Minibinder design against Brucella abortus BAB2_0840

The target was the UPF0423 protein BAB2_0840 from Brucella abortus.

Target sequence: KEIPIGKPQLLGGMEIAAVYLQPIEMEPEGMMRPAKDSDVHLEADIKAAKDNTNGFAEGDWVPYLVVSYELTHLDNGKVQKGDFMPMVANDGPHYGDNVKLDGPGKYKLKLFVSPPSANQHAHFGRHVDKETGVGPWFKPVTAEYEFVYAGTGKKGAY

Starting binder sequence: RRFEVYLYFYKKDGEPDEAEVNAAKEYMEKQAKIAKSLSELQAKAQALAMYMFKKGYDVSLSFRERR

Computed backbone of the complex, before any changes:
């Protein structure tokens, strides 16, 4: 059902994995491209690494990240950009977006991940006192992947 | 009951719309009652914050897990 995009990368105290699946419908309405106008649902699964210094347990989903992406169709050079939304599926929370791809072919995916301190939509702080404080947020990171999209956006093809 | 969520909405230009803010707070209170994990609740809160941001709000969020 979910198709892995490359291999997970360990960056910024996080394990960053990417997958795609069929387009999905999300609530609140109007925040994301409708499934009927999309070829895939692109996901980033971002979980805290064992040695993170931000107070998360290993494997915790990392909230309040600012996540954006760049897709390049390597056969024709076309570039698409967008932002991920946080959401919850039956297997837990993730960051994702419905994407209209530029046909089948080989793609390069860049995920740009910035810490909660860069989030302009909500304020999510960290303790900095001696007794309960956690380490500084990571500096923005970029994860890069490659994958092949077969062009089968129909139900049952994923 | 298992989780509590505290939201504060600040509108950069003008006064907050009481109905919008109350609806957002009620939504999150309902989600806190049915969430299976703190991570689920935070994902929904983050999405709500993005939604309210498009309406002109900043959001401060705080969560508490109850035994």
């Amino acid at each position: 059902k979910e198709i892995p995009i490359g291999k997970p990368q360990l960056l910024g105290g996080m394990e960053i994995a990417a997958v795609y699946l069929q387009p999905i419908e999300m609530e609140p309405e109007g925040m994301m491209r409708p499934a009927k106008d999309s070829d895939v649902h692109l996901e980033a699964d971002i979980k805290a690494a064992k040695d993170n210094t931000n107070g998360f347990a290993e494997g915790d989903w990392v909230p309040y990240l600012v996540v954006s992406y760049e897709l390049t169709h390597l056969d024709n050079g076309k570039v698409q950009k967008g932002d991920f939304m946080p959401m919850v599926a039956n297997d837990g929370p993730h960051y994702g977006d419905n994407v209209k791809l530029d046909g089948p072919g080989k793609y390069k995916l860049k995920l740009f991940v910035s810490p909660p301190s860069a989030n302009q939509h909500a304020h999510f702080g960290r303790h900095v006192d001696k007794e309960t404080g956690v380490g500084p947020w990571f500096k923005p990171v970029t994860a890069e992947y490659e994958f092949v999209y077969a062009g089968t956006g129909k139900k049952g093809a994923y | 009951r298992r989780f509590e969520v505290y939201l504060y909405f600040y509108k950069k230009d003008g006064e907050p719309d009481e109905a919008e803010v109350n609806a957002a707070k009620e939504y999150m209170e309902k989600q806190a009652k049915i969430a299976k994990s703190l991570s689920e609740l935070q994902a929904k809160a983050q999405a709500l914050a993005m939604y309210m941001f498009k309406k002109g709000y900043d959001v401060s969020l705080s969560f508490r897990e109850r035994r």

All structures and binding effects described here were predicted by computation, and none is an experimental finding.

1. The first variant changed binder tyrosine 27 to tryptophan, alanine 47 to leucine and phenylalanine 53 to tyrosine. Predicted affinity showed no real departure from the starting design, which remained the parent. Leu47, on helix 2, packed against target Met26, Pro28, Met85 and Pro86, where alanine had only grazed the last two. However, binder Lys54 left target Met31 and binder Val59 lost its backbone hydrogen bond to target His123, possibly cancelling the gain.

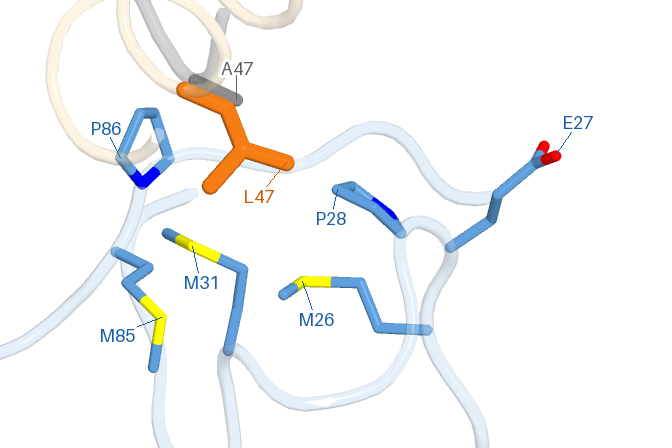
Alanine 47 to leucine near target Met26, Pro28, Met85 and Pro86, with the old side chain gray, the new one orange and target residues blue. Throughout, dashed lines are the polar contacts of just the one model drawn; the text counts only contacts that most of the models share.

2. Changing serine 37 to threonine, glutamate 40 to glutamine and alanine 49 to asparagine was predicted to enhance affinity, and this variant became the parent. On helix 2, Asn49 kept alanine's contact with target His121, reached Ala122 and hydrogen bonded to Tyr64. Binder Gln46 gained hydrogen bonds to target Tyr64 and Tyr95, although binder Val59 lost its backbone bond. Loop position 37 made no lasting contact, and position 40 stayed against target Val88. The new polar bonds were a plausible cause, but no change was tested alone.

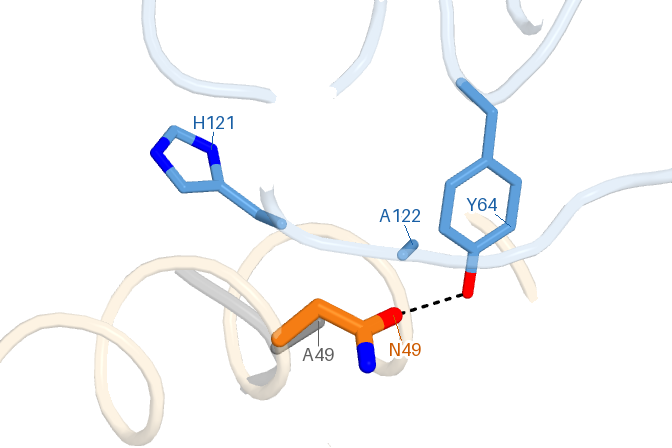
Alanine 49 to asparagine beside target Tyr64, His121 and Ala122.

3. Tyrosine 27 to tryptophan, alanine 47 to leucine and phenylalanine 53 to tyrosine were repeated on the new parent. They amounted to a predicted upgrade to binding and were carried forward. Leu47 lay against target Met26, Met31 and Met85, flexible nonpolar side chains suited to leucine. Trp27, on helix 1, only brushed target Glu27, while Tyr53 added target Gln120 to phenylalanine's contact with His121. This parent already lacked the Val59 bond, so the extra packing may have come at less cost than in variant 1.

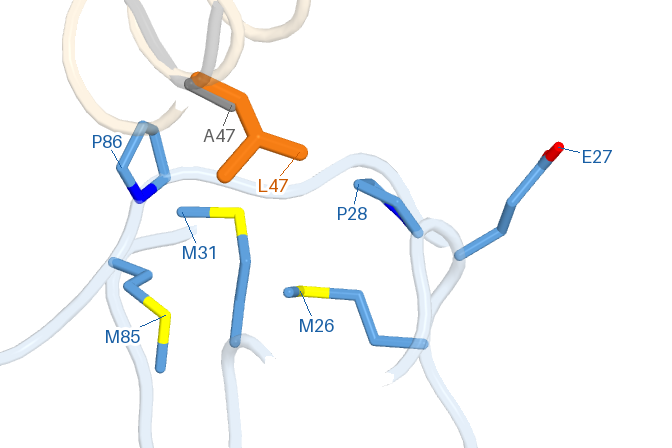
Alanine 47 to leucine among target Met26, Met31 and Met85.

4. For serine 39 to glutamate, lysine 44 to leucine and lysine 54 to arginine, computed affinity declined from the parent, which was kept. Ser39 had rested on target Trp61. Glu39 bonded to that residue's backbone but brought a negative charge close to target Asp60. Leu44 stayed on target Val88, and Arg54 scarcely reached Met31. Repulsion may have contributed, as may binder Gln46 losing the bonds gained in variant 2.

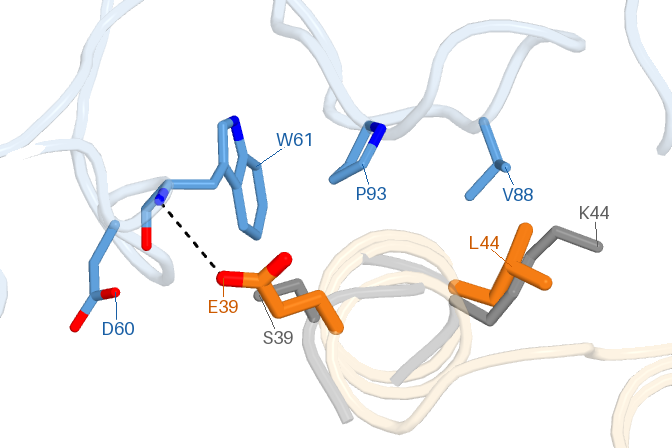
Serine 39 to glutamate and lysine 44 to leucine, with target Asp60, Trp61 and Val88.

5. Changing alanine 24 to glycine, lysine 54 to arginine and arginine 66 to lysine was predicted to preserve affinity, and the parent stood. Binder positions 24, in helix 1, and 66, in a loop, had no stable target contact before or after. Arg54 merely skimmed target Met31 and Met85, consistent with a peripheral role.

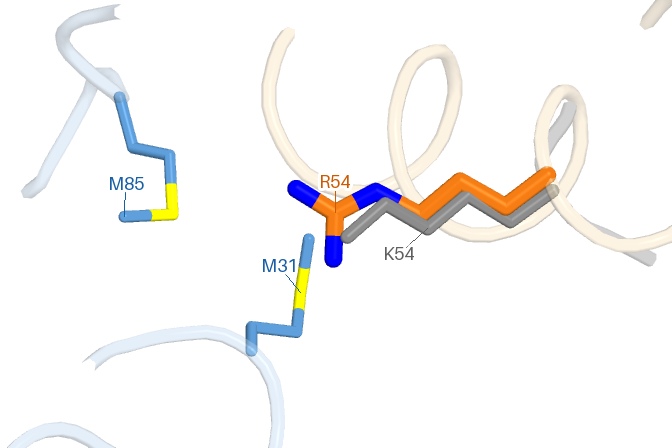
Lysine 54 to arginine near target Met31 and Met85.

6. Glutamine 40 to leucine, alanine 43 to glutamine and leucine 47 to phenylalanine made for a large predicted downgrade to binding and were dropped. In the parent, these helix 2 positions met target Val88, Trp61 and the methionine patch, respectively. The variant could not be placed reliably on the target, so no new contacts explained the result. Crowding at 43 or 47 was one possibility.

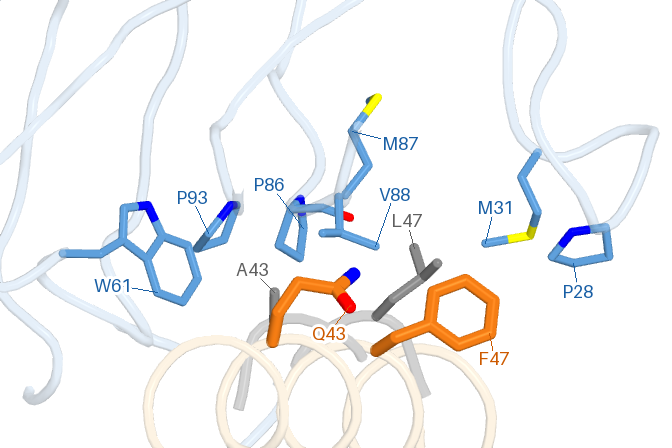
Alanine 43 to glutamine and leucine 47 to phenylalanine, with target Met31, Trp61, Pro86 and Val88.

7. With lysine 44 to glutamine alone, predicted affinity showed a slight improvement, and the variant became the parent. Both side chains lay against target Val88, so the contacts did not explain the difference. An uncharged amide may have been easier to accommodate beside the nonpolar valine.

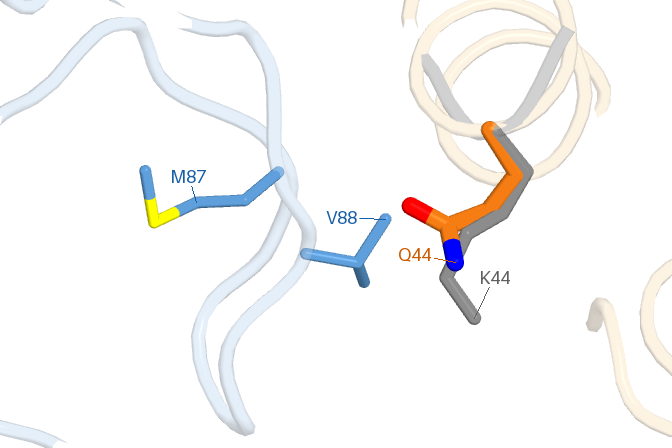
Lysine 44 to glutamine beside target Met87 and Val88.

8. Compared with the parent, lysine 33 to glutamate, serine 39 to glutamine and glutamine 42 to methionine were expected to leave affinity about the same, and they were not retained. Met42 extended glutamine's contact with target Pro63 to Tyr64 and Phe124. Gln39 rested on target Trp61 as serine had, and helix 1 position 33 stayed out of contact. The broader packing brought no evident benefit in this combination.

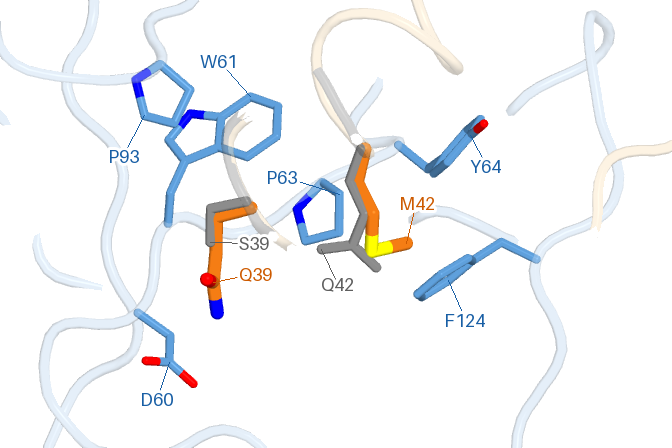
Glutamine 42 to methionine and serine 39 to glutamine, with target Trp61, Pro63, Tyr64 and Phe124.

9. Tryptophan 27 to arginine, tyrosine 51 to isoleucine and aspartate 58 to threonine were together neutral for modelled binding, leaving the parent in place. Arg27 formed a salt bridge with target Glu27 and touched Pro28. Ile51 covered target Pro28 and Met31 as tyrosine had, suggesting that a ring was not essential there. Thr58, on strand 2, gave up a faint contact with target His123, and binder Gln44 left target Val88, perhaps offsetting the salt bridge.

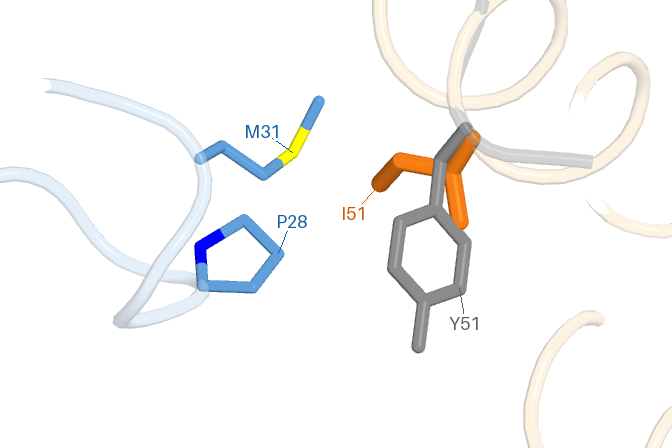
Tyrosine 51 to isoleucine beside target Pro28 and Met31.

10. For glutamine 42 to leucine, alanine 43 to methionine and tyrosine 53 to threonine, predicted affinity declined steeply, and the parent was kept. Leu42 still met target Pro63. Where alanine had touched only target Trp61, Met43 also reached Pro86, Met87, Val88, Pro93 and His94. Thr53 lost target Gln120, binder Ser39 and Gln44 lost their packing, and the backbone of binder Gln46 lost its bond to target Tyr64. Methionine may have wedged helix 2 out of position, though its effect was not isolated.

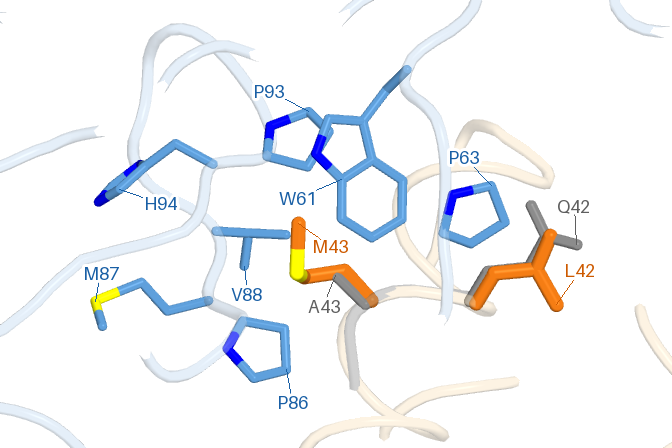
Alanine 43 to methionine and glutamine 42 to leucine, with target Trp61, Pro63, Val88 and Pro93.

11. Changing lysine 25 to arginine, glutamine 44 to arginine and leucine 47 to asparagine was predicted to reduce affinity greatly, and the variant was discarded. Position 25 remained off the interface, while Arg44 kept target Val88 and bonded to the backbone of target Glu27. Asn47 retained target Met31 but lost Met26, and binder Gln46 again lost the bonds gained in variant 2. A likely cost was placing a polar amide against methionines, which offer little to replace its hydrogen bonds with water.

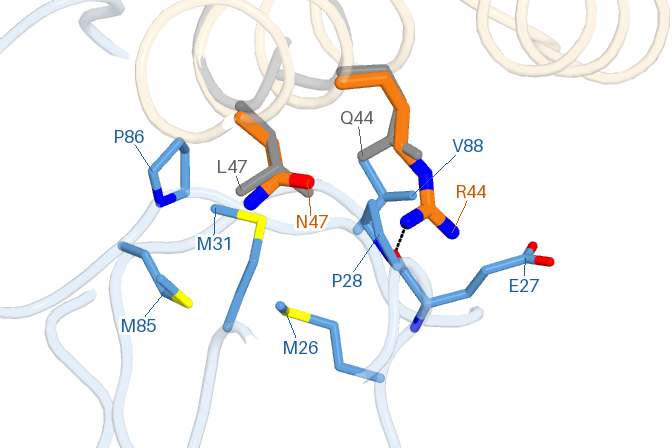
Leucine 47 to asparagine and glutamine 44 to arginine, with target Met26, Glu27, Met31 and Val88.

12. Tryptophan 27 to threonine, glutamine 46 to tyrosine and aspartate 58 to threonine came out neutral for predicted binding and were not adopted. Gln46 had hydrogen bonded to target Tyr64, Leu65 and Tyr95. Tyr46 kept the bond to the Leu65 backbone, added one to target Asn119 and packed more widely, which may have compensated for the missing bonds. The threonines gave up only marginal contacts.

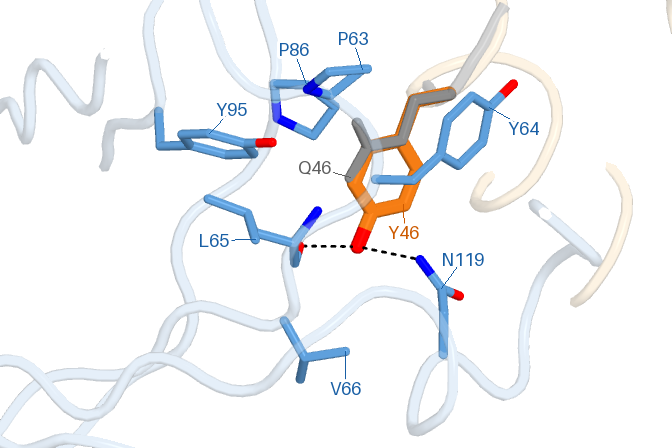
Glutamine 46 to tyrosine among target Tyr64, Leu65, Pro86, Tyr95 and Asn119.

13. With tryptophan 27 to tyrosine, glutamine 40 to glutamate and glutamine 44 to alanine, computed affinity hardly departed from the parent, which stayed. Tyr27 made no persistent contact, Glu40 still lay on target Val88, and Ala44 no longer reached it. Binder Tyr51 lost target Pro28, while binder Asp58 gained a hydrogen bond to target His123. Packing from position 44 appeared dispensable in this setting.

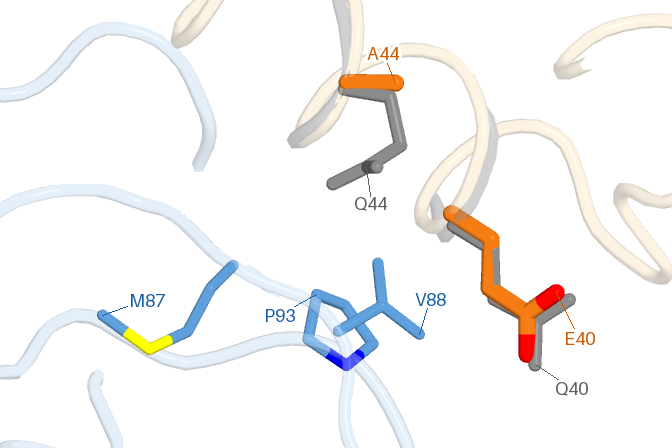
Glutamine 40 to glutamate and glutamine 44 to alanine, with target Met87, Val88 and Pro93.

14. Serine 39 to glutamine alone was predicted to preserve the parent's affinity and was not carried forward. Either residue rested on target Trp61. Gains elsewhere, including a hydrogen bond from binder Tyr53 to target Gln120, made no apparent difference. Because glutamine is close to glutamate in size, bulk at position 39 was an unlikely explanation for variant 4.

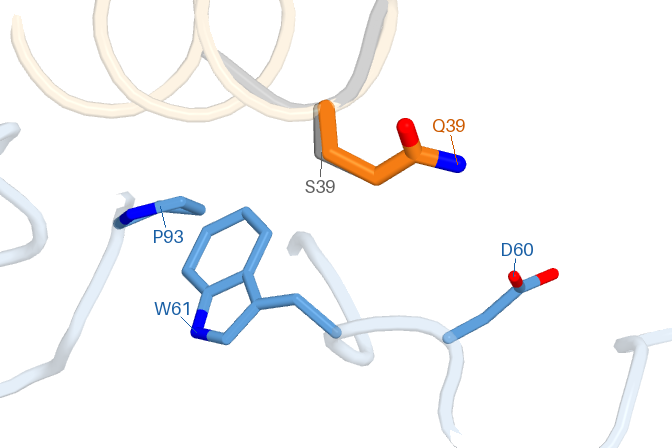
Serine 39 to glutamine near target Asp60, Trp61 and Pro93.

The best design was variant 7, carrying binder Trp27, Thr37, Gln40, Gln44, Leu47, Asn49 and Tyr53. It was predicted to bind far better than the starting design, and its interface was modelled with moderate confidence.

Final binder sequence: RRFEVYLYFYKKDGEPDEAEVNAAKEWMEKQAKIAKTLSQLQAQAQLLNMYMYKKGYDVSLSFRERR

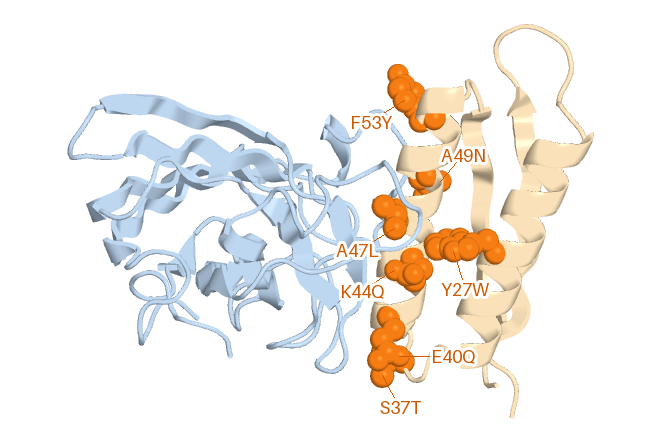
The final complex, with the target pale blue, the binder pale orange and side chains that differ from the start as orange spheres.

The predictions favored an interface carried by binder helix 2. Its polar part called for hydrogen bonding side chains: glutamine or tyrosine at 46, against target Tyr64, Leu65 and Tyr95, and asparagine at 49, bonded to target Tyr64. Its nonpolar part favored a small alanine at 43 against target Trp61, leucine at 47 on target Met26 and Met31, and tyrosine or isoleucine at 51 over target Pro28 and Met31. Binder Met50, never varied, and an aromatic residue at 53 packed around target His121. Glutamine was slightly preferred to lysine at 44, while binder position 27 tolerated varied side chains.

The predictions disfavored variants with a larger residue at 43, phenylalanine or asparagine at 47, or a negative charge at 39 near target Asp60. Each of those changes came with others, so their individual costs remained inferences.